Designing a minibinder against a bacterial DNA cytosine methyltransferase

The target, a bacterial DNA cytosine methyltransferase, has this sequence: MKVLIACEYSGTVRDAFIAKGHNAISSDLIESSTAAGAHFMGDVLELINDCSYEFDMMIAFPPCTHLAVPGARWFKEKRADGRQQEAIEFVRDLWEAPIGKVCIETPVGVINRSLPHLPKPQYVQPWQFGHDEQKKTGLWTRGLPPLQPTNILQPPYKQSTWLMGPSPDRGHKRSLTFTGIAEAMASQWGEL

The starting binder is 64 residues long: EDRRAEITGRGFRILITFDGDRVTIQAEDDDGSRSLALDRFRNAREAIRFMLRLALRLSARARR

Backbone model:
């Protein structure tokens, strides 16, 4: 299976798909933090617009570490009031990619209000996948089944809050740092 | 101005450079022991498509 991991520089999801025998490439405006797999440094919309039929699946993590869409609308004409609207349009462009299997991951709840024609997201937590943490995350999908929990940790999660403060850790580096979720995506969606 | 697009992977790097009307692709091994330079592309779209297909082929070969 050929998989595009959009807006990821960490390689976490990309490398999980590679480990399952898939041909996965990540994309971000900055270089990947690892050389373990293929990474497109550039505007991911160029891959989507010109090469979408090369991919069987796309998993995207907007927004990127920077203003992810190259060009004037992201770098030079962005206004504070316009940033959310441009991010919403980027999500729409990702969702409308002519790729048969799409997942968009974001914790941002504004998507439901701003793009109401999208299906209801599946909400997941890291503790459903073996991580003793809470970080509610929305998965908007088409052509993909719901992600099934793989290792549900039992309450009380007081040990998790004891081990780690609330997830105020800035996942500014990326939205999906949980290897258990990446493994679940690769094993469950990679079998389709 | 000069615009660039790049795919890196295990054991390879592919770079597109846009210099005016000239579109070139350079592809090389990590240690630079092999290289390829092409300038036959009519536009950026063809160059990006070629780069992606090459990267996917090289990535598939590395897994085998």
């Amino acid at each position: 299976m050929k998989v595009l991991i959009a807006c990821e520089y960490s390689g976490t999801v990309r490398d999980a798909f590679i480990a399952k025998g898939h041909n996965a490439i990540s994309s971000d405006l900055i270089e990947s933090s690892t050389a373990a797999g293929a990474h497109f440094m550039g505007d991911v919309l160029e891959l989507i617009n010109d090469c979408s039929y090369e991919f069987d699946m796309m998993i995207a993590f907007p927004p990127c570490t920077h203003l992810a869409v190259p060009g004037a609308r992201w770098f030079k004409e962005k206004r504070a009031d316009g940033r959310q609207q441009e991010a919403i349009e980027f999500v729409r462009d990702l969702w409308e990619a002519p790729i048969g299997k799409v997942c968009i991951e974001t914790p941002v709840g504004v998507i439901n209000r701003s793009l109401p024609h999208l299906p209801k997201p599946q909400y997941v937590q890291p503790w459903q996948f073996g991580h003793d943490e809470q970080k509610k995350t929305g998965l908007w999908t088409r052509g993909l089944p719901p992600l099934q929990p793989t290792n549900i940790l039992q309450p009380p999660y007081k040990q998790s809050t004891w081990l780690m403060g609330p997830s105020p850790d800035r996942g500014h580096k990326r939205s999906l740092t949980f290897t258990g979720i990446a493994e679940a995506m690769a094993s469950q969606w990679g079998e389709l | 101005e000069d615009r660039r697009a790049e795919i890196t992977g295990r054991g390879f790097r592919i770079l597109i450079t846009f210099d005016g009307d000239r579109v070139t692709i350079q592809a090389e091994d990590d240690d630079g022991s092999r290289s390829l330079a092409l300038d036959r592309f009519r536009n950026a779209r063809e160059a990006i498509r070629f780069m992606l297909r090459l990267a996917l082929r090289l990535s598939a070969r590395a897994r085998r």

The site centres on the target strand that carries H39, F40 and M41. The binder's first strand pairs with it, while the binder's helix lies across the neighbouring surface, from target E46, D50, C51, E54 and F55 over to N23. All structures and changes in binding here are computed, and none has been confirmed by experiment. Each step mutates the current lead, initially the starting binder, and is compared with it.

We begin with M51W/L52I/A60K in the binder's helix. M51 rests on target F40, L52 sits against target C51, E54 and F55, and A60 grazes target N23. Introduced into the binder, these mutations give a predicted affinity that is severely compromised. No reliable pose emerges. A bulky tryptophan and a branched isoleucine may fit poorly where methionine and leucine lay.

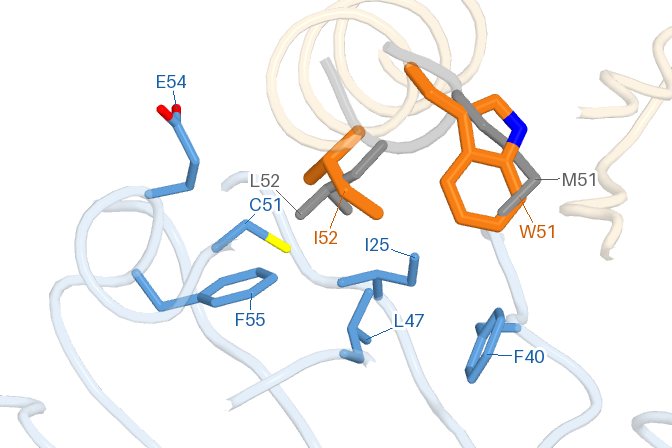
L52I and M51W near target F40, C51, E54 and F55, with old side chains in gray, new ones in orange and target residues in blue. These views use one predicted model apiece and draw its polar contacts as dashes; some don't hold up in repeat predictions, and the text doesn't count them.

Next comes R3Y/G9Y/L52Y. Binder R3 forms a salt bridge with target E46, G9 skims target A35, G37 and A38, and L52 lies on the patch around target F55. The trio is predicted to weaken binding sharply. The binder finds no convincing placement, perhaps because two of the new rings replace much smaller side chains close to the target.

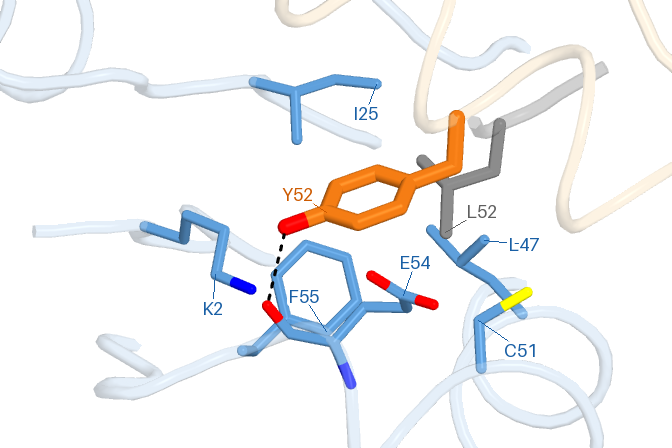
L52Y beside target C51, E54 and F55.

R3Q/L56Q changes that salt-bridging arginine and binder L56, which has a backbone hydrogen bond with target N23. The predicted verdict is a loss. Q3 only brushes target W74, and Q56 target K2. Both original contacts are gone, and either could account for the drop.

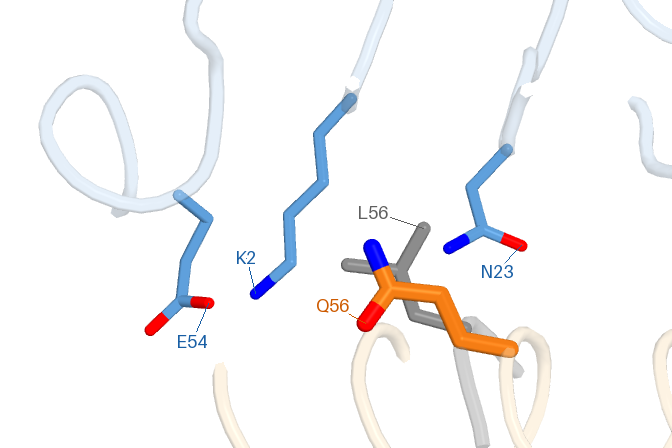
L56Q with target K2, N23 and E54.

In I7G/F12I/L52Y, binder I7 starts out packed on target I25 and F40, F12 just reaches target A38, and L52 covers the F55 patch. The modelled affinity falls steeply, and the pose becomes uncertain. Glycine removes a hydrophobic side chain and tends to loosen a strand, though the tyrosine at 52 is also suspect.

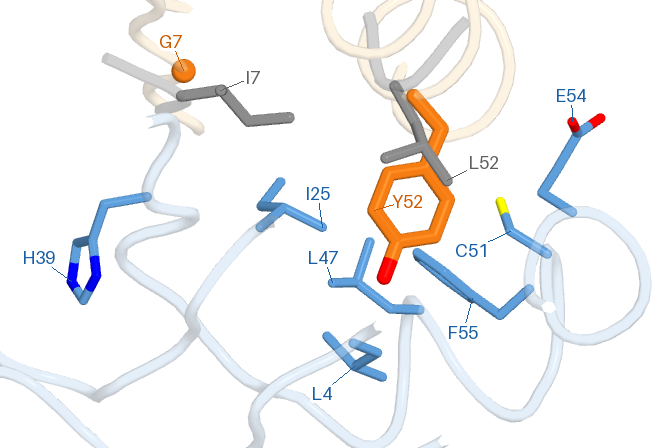
L52Y and I7G, laid onto the current lead's pose, near target I25, H39, C51 and F55.

G9A/D30R/R49Q alters the binder's strand glycine, a loop aspartate with no lasting target contact, and R49, which leans on target C51 and hydrogen bonds to target Y53. Binding is predicted to be much weaker. With no trustworthy pose, the cause stays open.

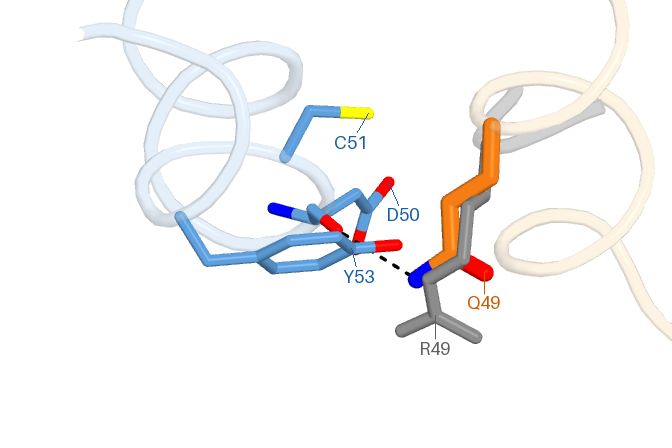
R49Q beside target D50, C51 and Y53.

The next step is I7L/R10H/R45F. Binder I7 lies on target I25 and F40, R10 grazes target A35 and A36, and R45 makes a salt bridge with target D50. The computed result is a large loss, with no settled pose. Phenylalanine cannot pair with an acid, and leucine generally suits a strand less well than isoleucine, so both may contribute.

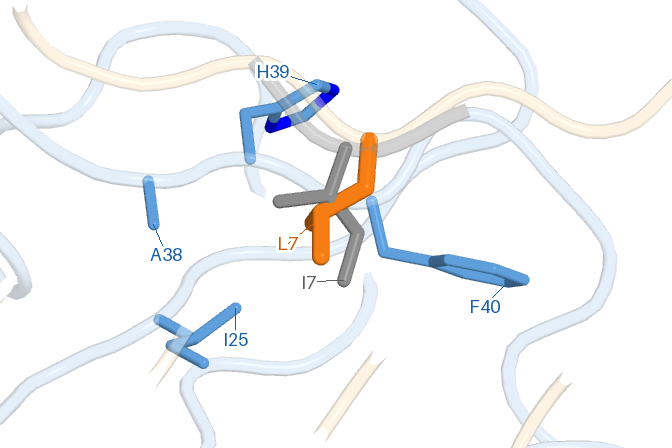
I7L among target I25, A38, H39 and F40.

I7D/I48V changes two binder isoleucines, I7 on target I25 and F40, and I48 on target E46. Together they give an expected affinity that is badly compromised. The model cannot place the binder with confidence. Burying an aspartate against hydrophobic side chains is probably costly, and valine shortens the helix's reach.

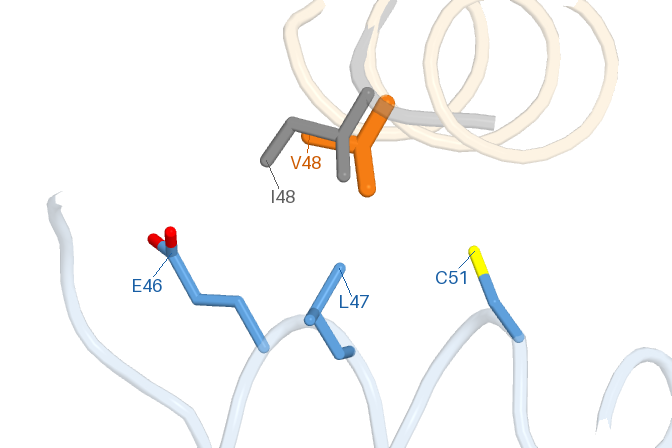
I48V, laid onto the current lead's pose, near target E46, L47 and C51.

A5L/S59N enlarges two small binder residues. A5 touches target F40, while S59 scarcely meets target N23 and A38. The pair is predicted to improve binding and becomes the current lead. L5 reaches both F40 and E46. N59 hydrogen bonds to N23 and to the backbone of target A24 and A38, and binder R63 adds a bond to the backbone of target H22. An amide can both donate and accept hydrogen bonds, which plausibly suits this polar spot, although the leucine may share the credit.

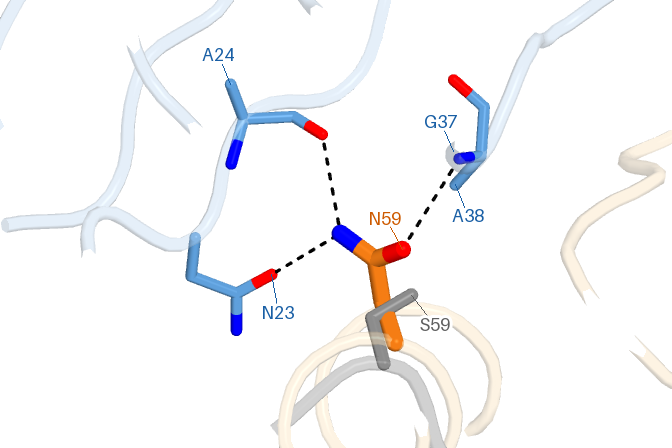
S59N with target N23, A24, G37 and A38.

R53E/N59T/A60Q follows. Binder R53 has a salt bridge with target E54, N59 holds its new hydrogen bonds, and A60 lightly touches target N23. The predicted verdict is a heavy loss, without a dependable pose. Glutamate would face a like charge at E54, and threonine is probably too short to stand in for asparagine.

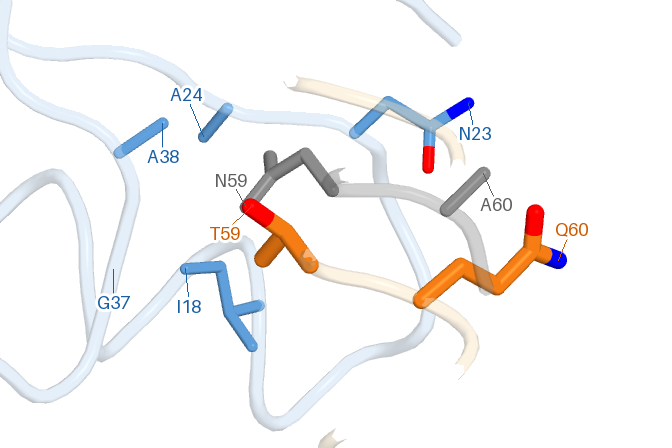
N59T and A60Q near target I18, N23, A24 and A38.

T8L/N59T changes the same asparagine along with binder T8, whose backbone pairs with target H39. The predicted affinity is greatly reduced. L8 keeps the backbone bond, but T59 merely rests on N23, and binder R63 loses its packing on target I18. The missing hydrogen bonds at 59 are a likely cause.

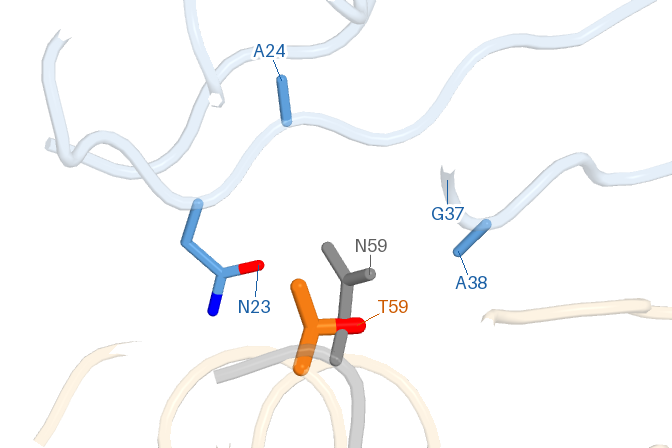
N59T with target N23, A24, G37 and A38.

In L5Y/R53K, the outgoing binder residues are L5, on target F40 and E46, and R53, paired with target E54. These mutations are predicted to weaken binding. Y5 keeps its packing and adds a hydrogen bond to E46, and K53 preserves the salt bridge. Binder R63 loses its bond to target H22, but otherwise the contacts offer little explanation.

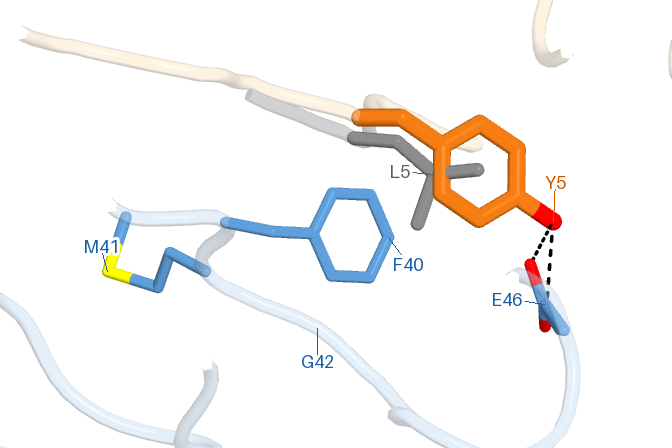
L5Y near target F40, M41 and E46.

T8Y/N59S again replaces the threonine opposite target H39 and the asparagine at target N23. The computed outcome is a large loss. Y8 keeps the strand pairing, packs on H39 and bonds to the backbone of target S32, while S59 hardly reaches N23 and A38. The tyrosine's extra contacts apparently cannot make up for the lost amide, or carry a cost of their own.

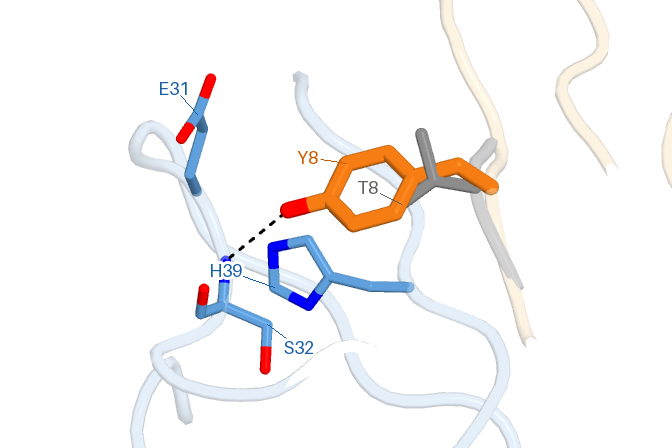
T8Y with target E31, S32 and H39.

Next is S35T/I48M/R63H. Binder S35 has no steady target contact, and I48 now only skims target E46, L47, D50 and C51. R63 lies on target I18 and H22 and bonds to the backbone of G21 and H22. With these mutations the predicted affinity is improved, and all three carry forward. M48 packs on target F40, E46 and L47, H63 stays on I18 and bonds to the backbone of target A36, and T35 remains out of contact. Long, flexible methionine may fill space that isoleucine left, though its effect is not isolated.

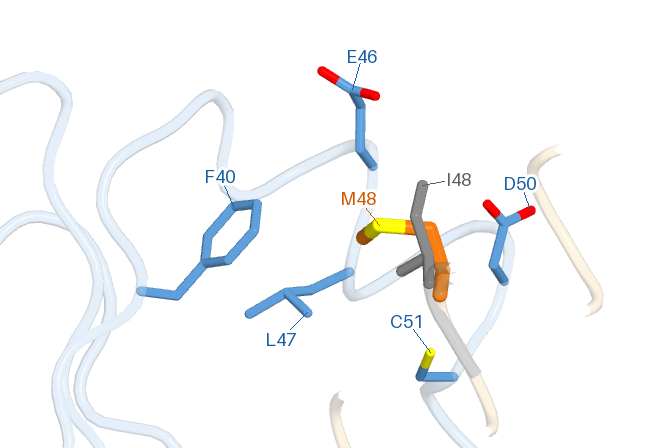
I48M among target F40, E46, L47, D50 and C51.

E6A/T8D/G9A rewrites the binder's pairing strand, where E6 bonds backbone to backbone with target M41, T8 does so with H39, and G9 skirts the loop around target G37. Binding is predicted to weaken greatly. The strand slips by two residues, so that binder R4 pairs with M41, A6 with H39 and D8 with G37. I7 comes off target I25 and F40, and R10 loses a backbone bond to target A35. The shifted strand probably fits less well.

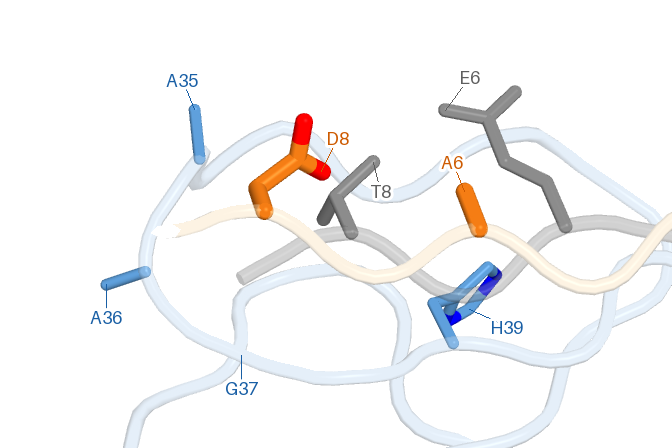
T8D and E6A, with the old binder laid onto the new pose, near target A35, G37 and H39.

E6A/A44Y/A60E combines the same change opposite target M41 with mutations at binder A44, which has no stable contact, and A60, at the edge of target N23. The predicted verdict is a gain, making this the current lead. A6 keeps the backbone bond to M41, which needs no particular side chain, and E60 still barely meets N23. Y44 packs on target E46 and hydrogen bonds to it. That new contact may outweigh the loss of R3's salt bridge to E46, L5's packing on F40 and I7's on target I25.

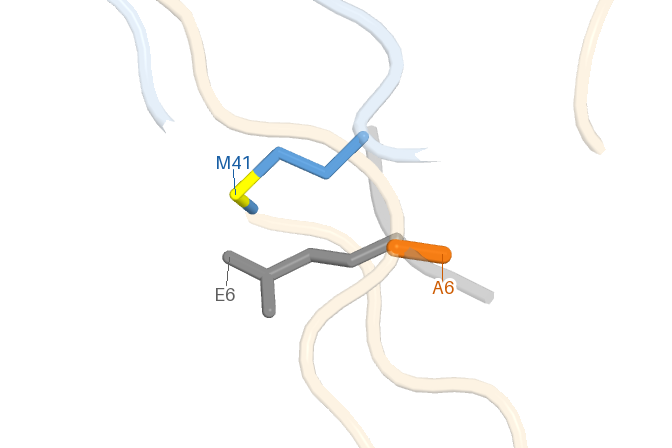
E6A beside target M41.

I25L/R40E changes two residues in the binder's third and fourth strands, neither in steady contact with the target. The modelled affinity is compromised. The new residues make no steady contact either, and binder M48 even picks up packing on target E46 and L47, so the interface does not explain the result.

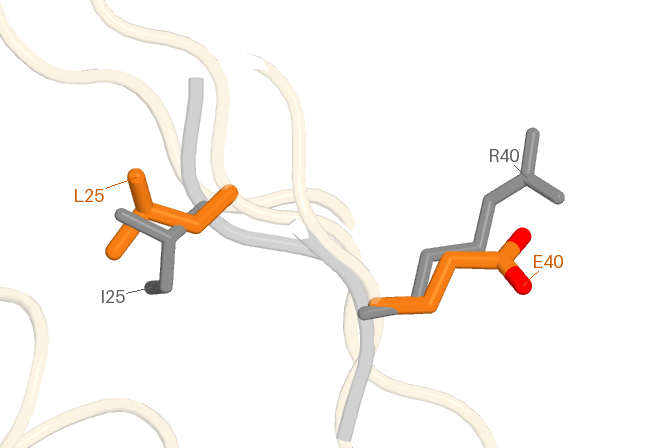
The binder mutations I25L and R40E, with no target residue close enough to be drawn.

T8D/G9A/T17A changes the binder threonine paired with target H39, the glycine next to it, and T17, which lies away from the target. It is predicted to weaken binding substantially. D8 still pairs with H39, A9 packs on target A38, and A17 stays clear. Binder L5 and I7 regain packing and R13 forms a salt bridge with target E31, but R10 loses its backbone bond to target A35. Aspartate is a poor strand former, and alanine may restrict a bend that glycine allows.

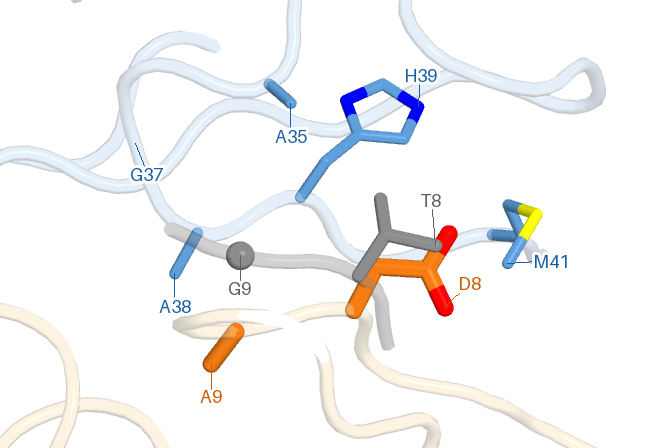
T8D and G9A near target A35, G37, A38 and H39.

T8D/R49Q leaves the glycine alone, replacing binder T8 at target H39 and R49 on target C51. The computed verdict is a large loss. D8 keeps its backbone bond, Q49 trades C51 for a bond to the backbone of target D50, and binder L5 and M48 gain some packing. The contacts say little about why. Both mutations make the binder more negative, which may be unwelcome at a site rich in acids.

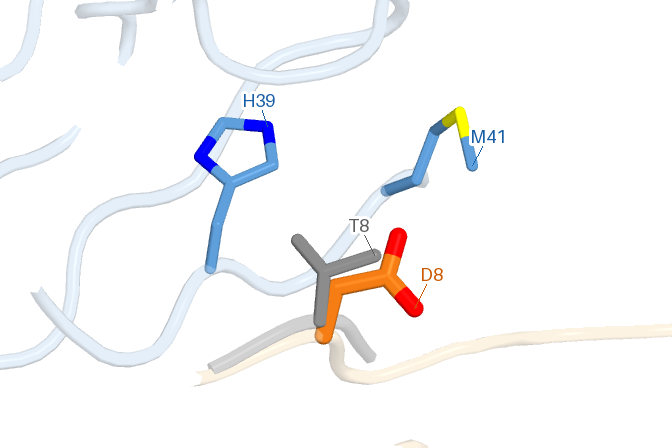
T8D with target H39 and M41.

The best design carries A5L/E6A/S35T/A44Y/I48M/S59N/A60E/R63H. It has a confidently modelled interface and is predicted to bind far better than the start: EDRRLAITGRGFRILITFDGDRVTIQAEDDDGSRTLALDRFRNYREAMRFMLRLALRLNERAHR

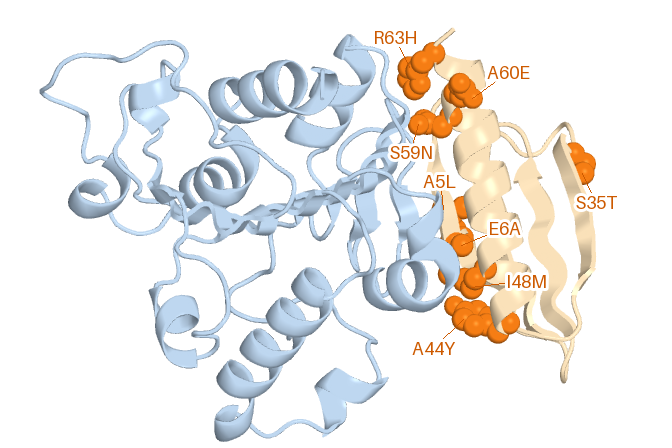
The final complex, with the target in pale blue, the binder in pale orange and the side chains that differ from the start as orange spheres.

The predictions favor a binder strand held in register, with the backbones of positions 6, 8 and 10 bonded to target M41, H39 and A35. Alanine is enough at 6, whereas every variant that replaced I7, T8 or G9 fared much worse. They also favor hydrophobic side chains around the strand pairing: L5 on target M41, I7, M48 and M51 on target F40, and L52 on the C51 and F55 patch.

Around that core, the preferred designs offer polar partners. Binder Y44 meets target E46, R45 and R53 pair with target D50 and E54, and R49 lies on C51. L56 and N59 hold target N23, with the asparagine also reaching the backbone of A24 and A38, and H63 sits by target I18 and A36.

The predictions argue against aspartate at binder positions 7 and 8, large rings at 51 and 52, shorter side chains at 59, and removing positive charge opposite the target's acids. Since every step changed several residues at once, these preferences are inferences from combinations.